Student: What is the target, and where does the antibody sit on it?

Tutor: It is ThiS, a bacterial sulfur carrier protein. The antibody Fv covers a helix, its flanking loops and a nearby patch of strands. All structures and outcomes here are computed, so experiments might tell a different story.

Student: Here is the target sequence: MRVKINDTETVFTGETLFELIKSQGLANRTGLAVAVNEIVISRAEWQFHALKEGDEILIIVPAQGG

And here is the starting Fv: VH: QVQLLQGGAGLLKPSETLSLTCAVYGGSVSDFYWSWIRQPPGKGLEWIGEISLRGRTKYNPSLESRISISVDTSKNQVFLRVRFVTAADTAVYFCSGDGVLEDDGEALDIWGQGTMVTVSS VL: DIVMTQSPLSLPVTPGEPASISCRSSQSVQSLFGNNLLVWYLQKPGQAPHLLIYLASNRASGVPGRFSGSGSGTDFTLKISRVEVEDVGVYYCMQSLQAPKTFGQGTKLEIK

How do they meet?

Tutor: Numbering runs sequentially along each chain, without an antibody scheme. The heavy chain forms salt bridges with target E15 and K22. The light-chain CDR-L1 loop hydrogen-bonds to target Q24 and lays nonpolar side chains around target I5. Each trial is compared with the best design so far, the reference.

Student: The first trial is light-chain S31D. Would you keep it or drop it?

Tutor: Drop it; predicted binding suffers badly. The serine rests against target Q24 and hydrogen-bonds to its backbone, whereas the aspartate variant has no reliable placement on the target. A carboxylate is probably a poor substitute for a small hydroxyl here.

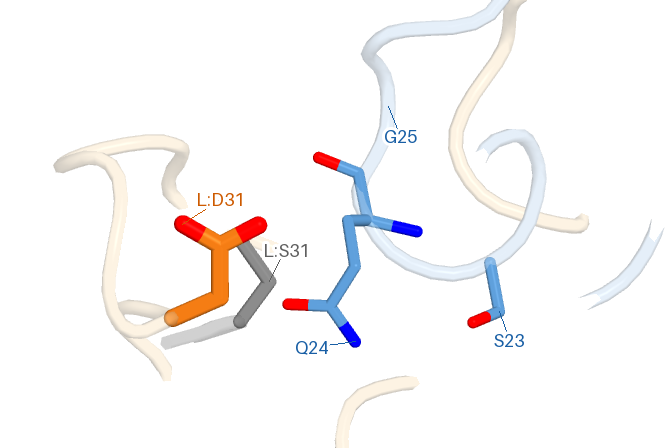
Light-chain S31D beside target S23, Q24 and G25, with the old side chain gray, the new one orange and target residues blue. Only one of the repeated predictions is pictured each time, with dashes for its possible hydrogen bonds; a bond that most other predictions lack is treated as absent in the text.

Student: How would you categorise heavy-chain E106Q with light-chain S31H and N35G?

Tutor: Strongly affinity-reducing, by prediction. In the reference, heavy-chain E106 lies against target K22, and both light-chain residues hydrogen-bond to the backbone of target Q24. The variant's binding mode is uncertain. Disturbing those bonds is a plausible cause, but no single mutation can be blamed.

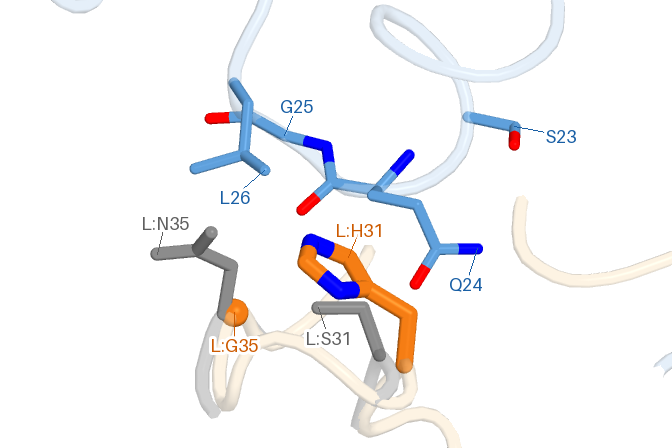
Light-chain S31H and N35G, laid onto the reference pose, near target S23 through L26.

Student: Would heavy-chain Y33F, R56H and G105L strengthen the grip?

Tutor: Yes, modelled binding strengthens, and this becomes the reference. Heavy-chain Y33 touched target E19; phenylalanine, lacking the hydroxyl, also reaches target F18 and K22. Heavy-chain H56 replaces a salt bridge to target E15 with a hydrogen bond, and the new leucine grazes target N28. Elsewhere in CDR-H3, heavy-chain V100 takes over from L101 against target F18, while a backbone bond to target K22 and a contact with A27 disappear. Broader nonpolar packing may help, though the credit belongs to the group.

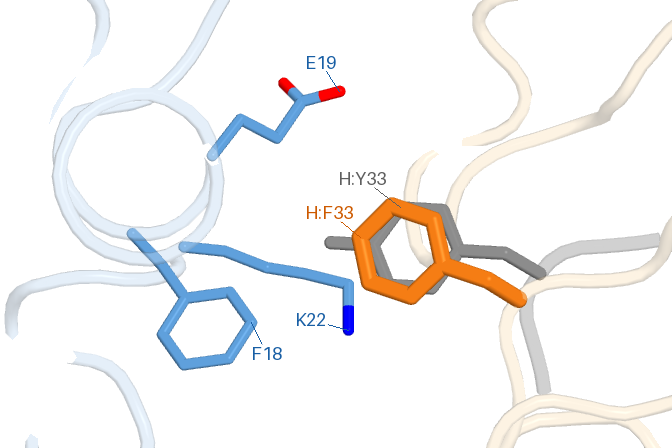
Heavy-chain Y33F beside target F18, E19 and K22.

Student: Quick question: does heavy-chain D98S with light-chain N35H and L97I bind better?

Tutor: No, it is predicted to bind worse. Heavy-chain D98's salt bridge with target K22 becomes a hydrogen bond. Light-chain H35 touches target G25 and L26 but lacks the asparagine's bonds to the target backbone at Q24 and G25. Either residue at light-chain 97 only brushes target S23. Weaker polar anchoring may be the cost.

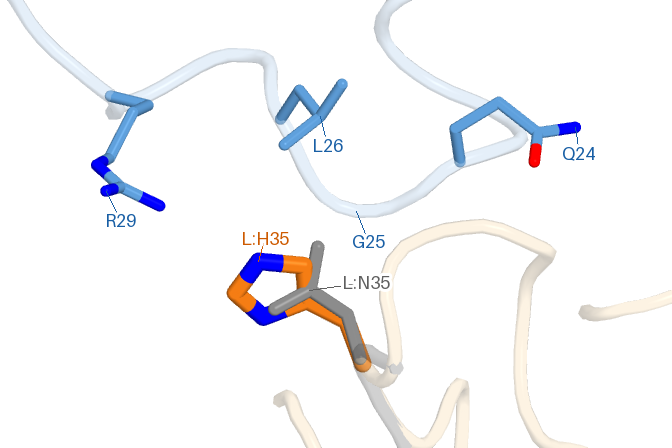
Light-chain N35H near target Q24, G25, L26 and R29.

Student: Does light-chain S31F gain or lose affinity against the reference?

Tutor: It loses a great deal of predicted affinity. Phenylalanine has no hydroxyl to offer the backbone of target Q24, and no dependable pose emerges. Taken with the aspartate result, this suggests a need for something small, neutral and able to donate a hydrogen bond.

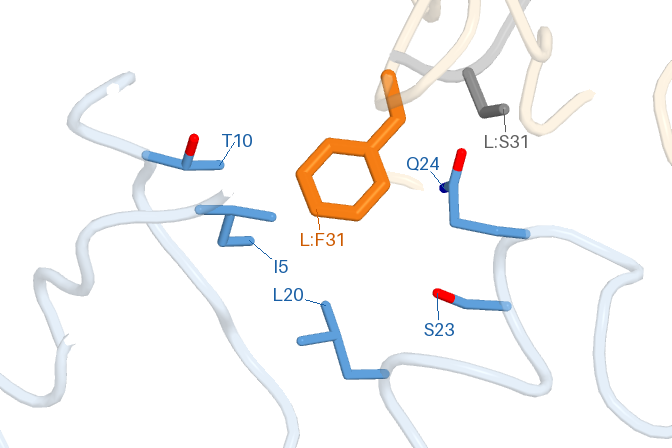
Light-chain S31F among target I5, T10, L20, S23 and Q24.

Student: What is the predicted effect of heavy-chain H56N?

Tutor: None. Asparagine touches and hydrogen-bonds to target E15 just as histidine does, so either polar side chain seems adequate. The reference keeps histidine.

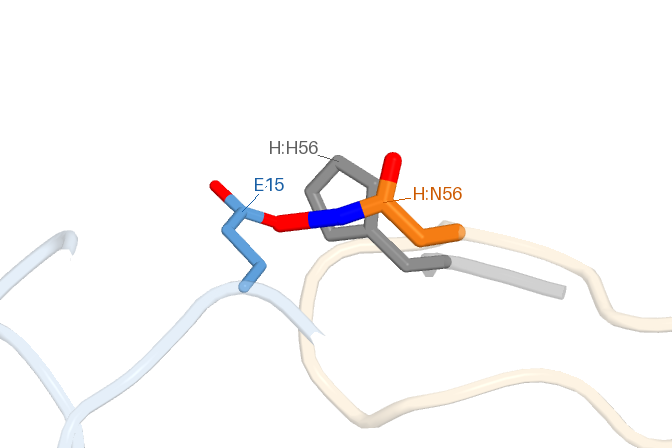
Heavy-chain H56N beside target E15.

Student: Would you keep or drop light-chain N35T?

Tutor: Either way; computed binding hardly shifts. Threonine retains the bond to the backbone of target Q24 and still leans on target G25. It gives up the hydrogen bond to G25, which therefore looks dispensable. Asparagine stays in the reference.

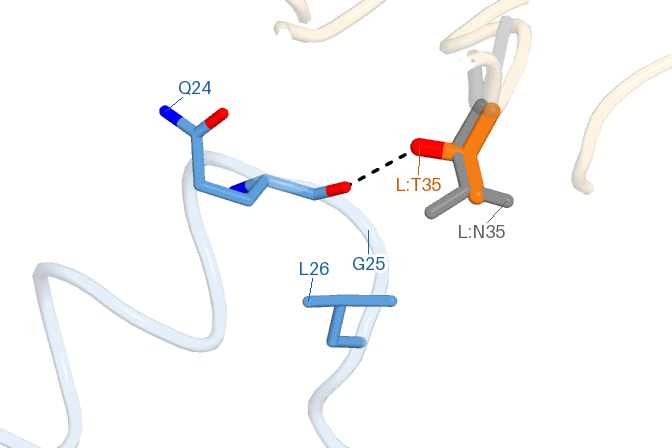
Light-chain N35T near target Q24, G25 and L26.

Student: Categorise heavy-chain F33W with light-chain N35R and L97F.

Tutor: Affinity-neutral in the prediction, so the reference stands. The tryptophan keeps target E19 and K22 but loses F18. The arginine gives up the bond to target Q24, keeps the one to G25 and adds one to N28, while approaching the like charge of target R29. Light-chain F97 makes no lasting contact. Gains and losses may cancel.

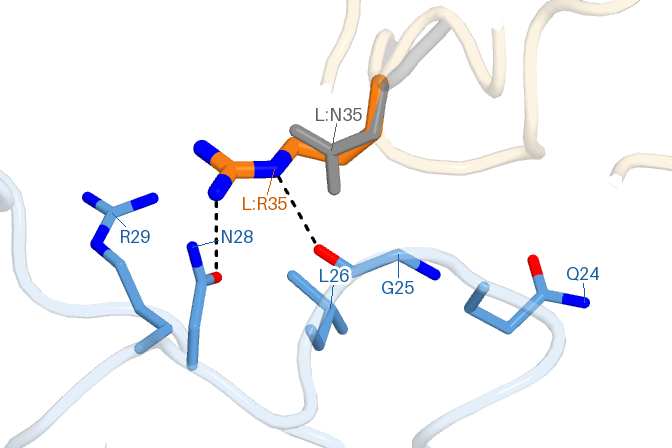
Light-chain N35R near target Q24, G25, L26, N28 and R29.

Student: Would heavy-chain R54Y and K58Q with light-chain L32M and Y54S tighten the grip?

Tutor: No, the modelled grip weakens. Heavy-chain Y54 settles against target Q47, which arginine only skimmed, and heavy-chain Q58 preserves the bond to target T13. Light-chain M32 still meets target I5 and T8 but loses its backbone bond to Q24, and light-chain S54 loses a faint touch on target N28. Some contacts form elsewhere, but light-chain K101 also nears the positive target K22. That repulsion and the lost bond may outweigh the gains.

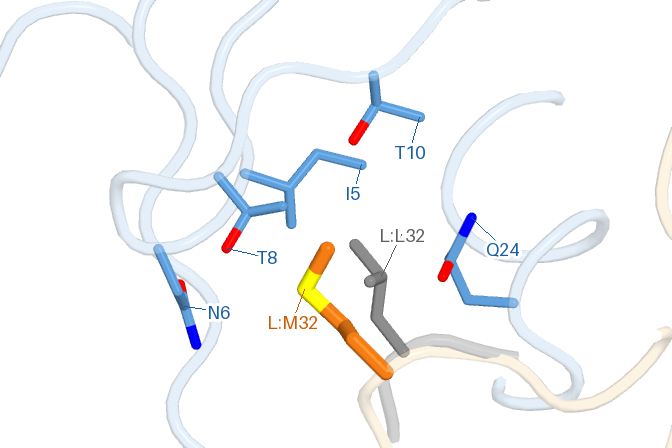
Light-chain L32M among target I5, N6, T8, T10 and Q24.

Student: Do heavy-chain L105Q and E106D with light-chain F33S and L55F make it bind better?

Tutor: No, it is predicted to bind far worse, with no trustworthy pose. Light-chain F33 had covered target I5, L26, I59 and V61, along with N6 and Q24, while the other mutated positions made only glancing contacts. Serine seems ill suited to that greasy patch, although this trial does not isolate it.

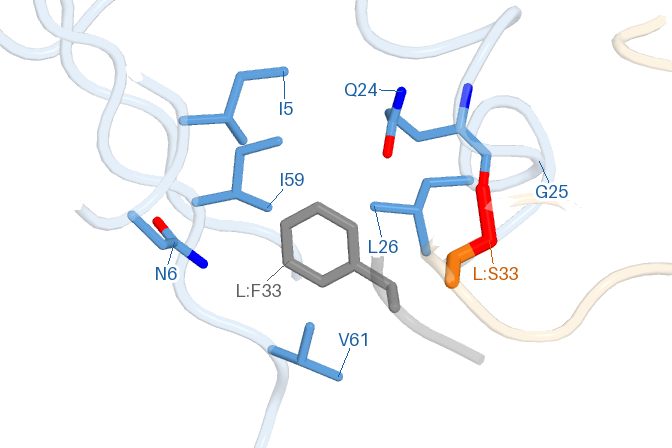
Light-chain F33S facing target I5, L26, I59, V61 and their neighbours.

Student: Does heavy-chain L108I gain or lose affinity?

Tutor: It gains a lot of predicted affinity and becomes the reference. Neither side chain holds a contact with the target. The additions are in CDR-H2: heavy-chain S52, L53 and H56 now meet target E19, F18 and G14 respectively, while heavy-chain V100 leaves target F18. Isoleucine branches closer to the backbone and may alter how the loops sit, but that is an inference.

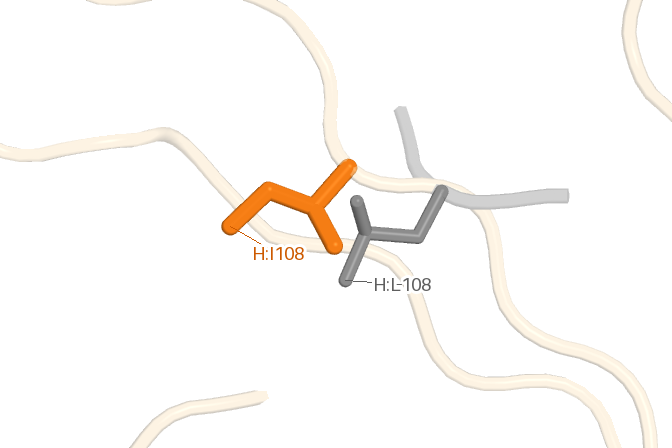
Heavy-chain L108I, with no target residue close enough to draw.

Student: Give me a verdict on the predicted effect of light-chain L37F.

Tutor: Decline, and a steep one. Leucine sits against target G25, and phenylalanine extends to S23 and Q24 as well. Heavy-chain K58 gains a bond to the backbone of target T13, but heavy-chain R54 loses target F48 and light-chain F33 loses target N6. The ring may crowd the interface, though the contacts do not explain so large a drop.

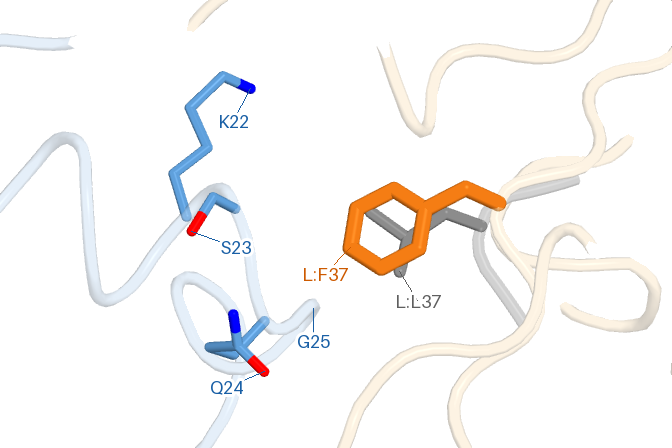
Light-chain L37F beside target K22, S23, Q24 and G25.

Student: Keep or drop heavy-chain D104N?

Tutor: Either way; expected binding is about the same, and aspartate stays. It paired with target K22 in the starting design, but has no persistent contact in the reference, and neither does asparagine. Its charge appears to matter little now.

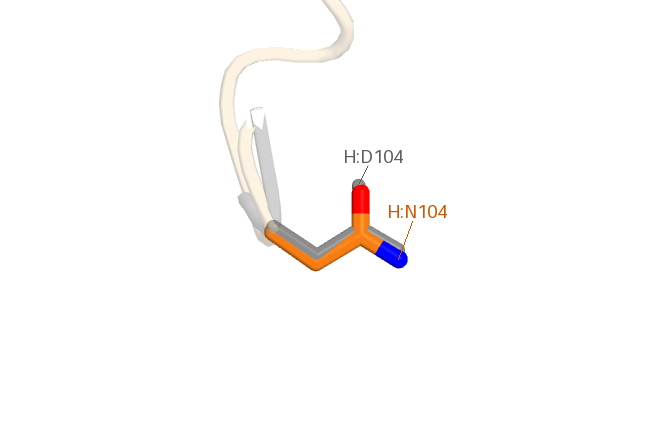
Heavy-chain D104N, with no target residue near enough to show.

Student: Which category fits heavy-chain L105A?

Tutor: Affinity-reducing, as modelled. By now this leucine lies across target N28, R29, T30 and R43, with a backbone hydrogen bond to N28. Alanine keeps the bond but reaches only N28, suggesting that the longer side chain's packing matters.

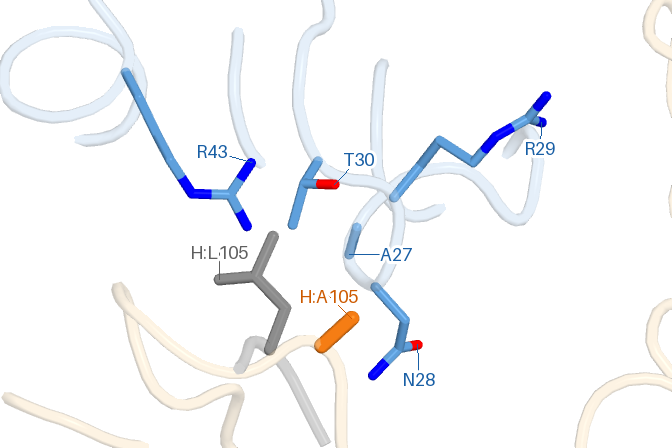
Heavy-chain L105A near target A27, N28, R29, T30 and R43.

Student: Would heavy-chain L105Y strengthen the grip?

Tutor: No, it weakens the predicted grip. Tyrosine keeps the backbone bond and the contacts with target N28, T30 and R43, even hydrogen-bonding to R43, but loses target R29. Leucine's shape may simply fit better than either a methyl group or a flat ring.

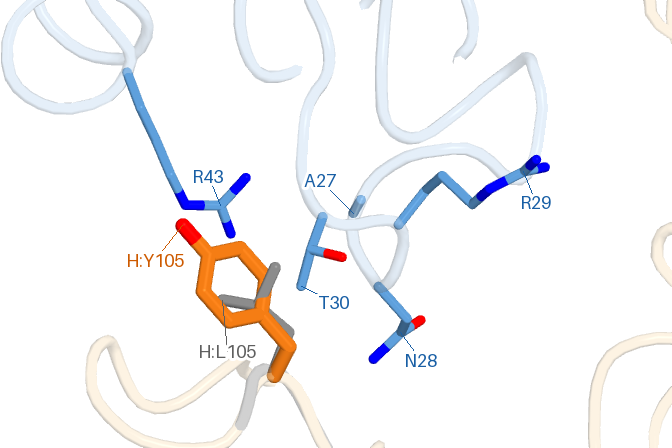
Heavy-chain L105Y near target A27, N28, R29, T30 and R43.

Student: Quickly, do heavy-chain L101N and A107P with light-chain A99D and K101Y improve binding?

Tutor: Yes, predicted binding goes up, and all four enter the reference. Heavy-chain P107 grazes target N28 as alanine did, light-chain D99 newly brushes target T13, and position 101 of neither chain engages the target before or after. Heavy-chain L105 even loses target R29. These contacts do not explain the gain. Proline might stiffen CDR-H3, or removing the lysine might ease repulsion from target K22.

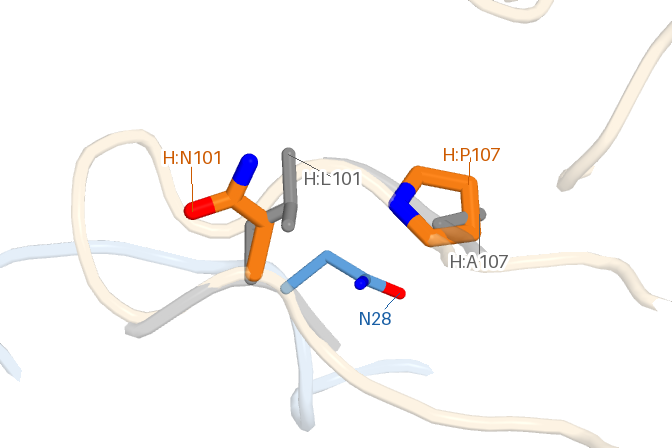
Heavy-chain A107P and L101N with target N28.

Student: Is affinity gained or lost with heavy-chain F33I and L105P plus light-chain N35E and L37T?

Tutor: Predicted affinity is lost. The isoleucine keeps target K22 but lets go of F18 and E19, and the proline no longer reaches target R43. The glutamate trades the bond to target Q24 for a salt bridge with R29, while the threonine only skims target G25. Heavy-chain R54 also leaves target Q47 and F48. New polar contacts apparently cannot repay so much lost packing.

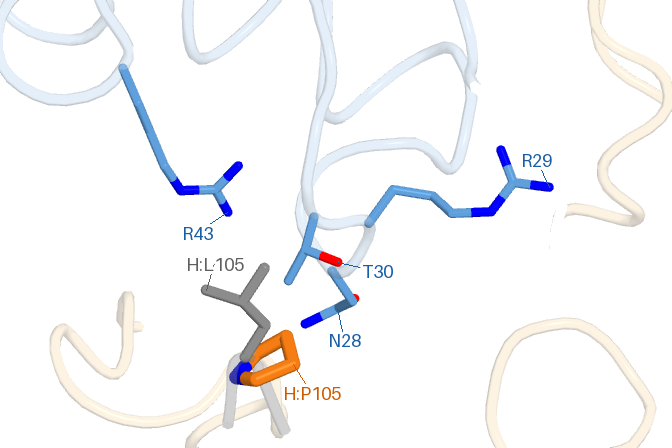
Heavy-chain L105P near target N28, R29, T30 and R43.

Student: What is predicted for heavy-chain H56S with light-chain F33I and L37W?

Tutor: Decline, a large one. In the reference, heavy-chain H56 bonds to the backbone of target T13, light-chain F33 covers the nonpolar patch, and light-chain L37 meets target G25. The variant cannot be placed with confidence. Less coverage of the patch and more bulk beside G25 would both fit earlier results, but their effects cannot be separated.

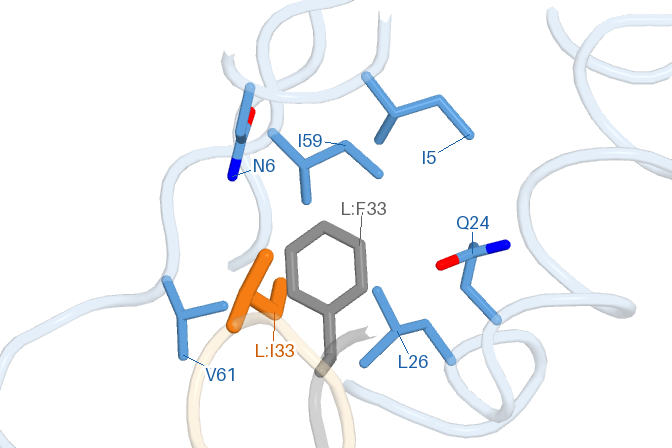
Light-chain F33I facing target I5, N6, Q24, L26, I59 and V61.

Student: Which design is best overall?

Tutor: The one carrying heavy-chain Y33F, R56H, L101N, G105L, A107P and L108I with light-chain A99D and K101Y. It is predicted to bind far better than the start, and its interface is confidently modelled.

Its sequence is: VH: QVQLLQGGAGLLKPSETLSLTCAVYGGSVSDFFWSWIRQPPGKGLEWIGEISLRGHTKYNPSLESRISISVDTSKNQVFLRVRFVTAADTAVYFCSGDGVNEDDLEPIDIWGQGTMVTVSS VL: DIVMTQSPLSLPVTPGEPASISCRSSQSVQSLFGNNLLVWYLQKPGQAPHLLIYLASNRASGVPGRFSGSGSGTDFTLKISRVEVEDVGVYYCMQSLQDPYTFGQGTKLEIK

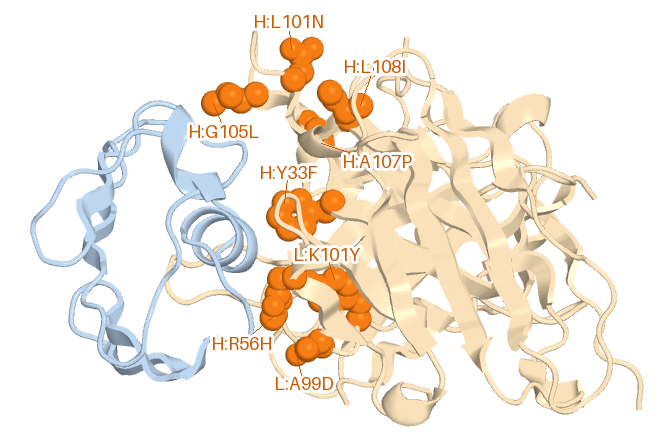
The final complex, with the target pale blue, the binder pale orange and side chains that differ from the start as orange spheres.

Student: So what does this target want from a binder?

Tutor: On the light chain, the predictions favor a small hydrogen-bonding S31 at target Q24, with L32 beside it and aromatic F33 over target I5, L26, I59 and V61. Light-chain 35 accepts asparagine or threonine, both bonding to the target backbone, and light-chain 37 suits leucine.

On the heavy chain, they favor an aromatic residue at 33 against the target helix, acidic D98 opposite target K22, and polar residues at 56 and 58 along target T13 to E15, though most of that evidence comes from grouped mutations. Leucine suits heavy-chain 105, across target N28, T30 and R43, and isoleucine at heavy-chain 108 helps without a direct contact.

They disfavor acid or bulk at light-chain 31, aromatic rings at light-chain 37, alanine or tyrosine at heavy-chain 105, and probably any shrinking of light-chain F33. Extra contacts at one position do not guarantee better predicted binding, so judge each mutation by the whole interface.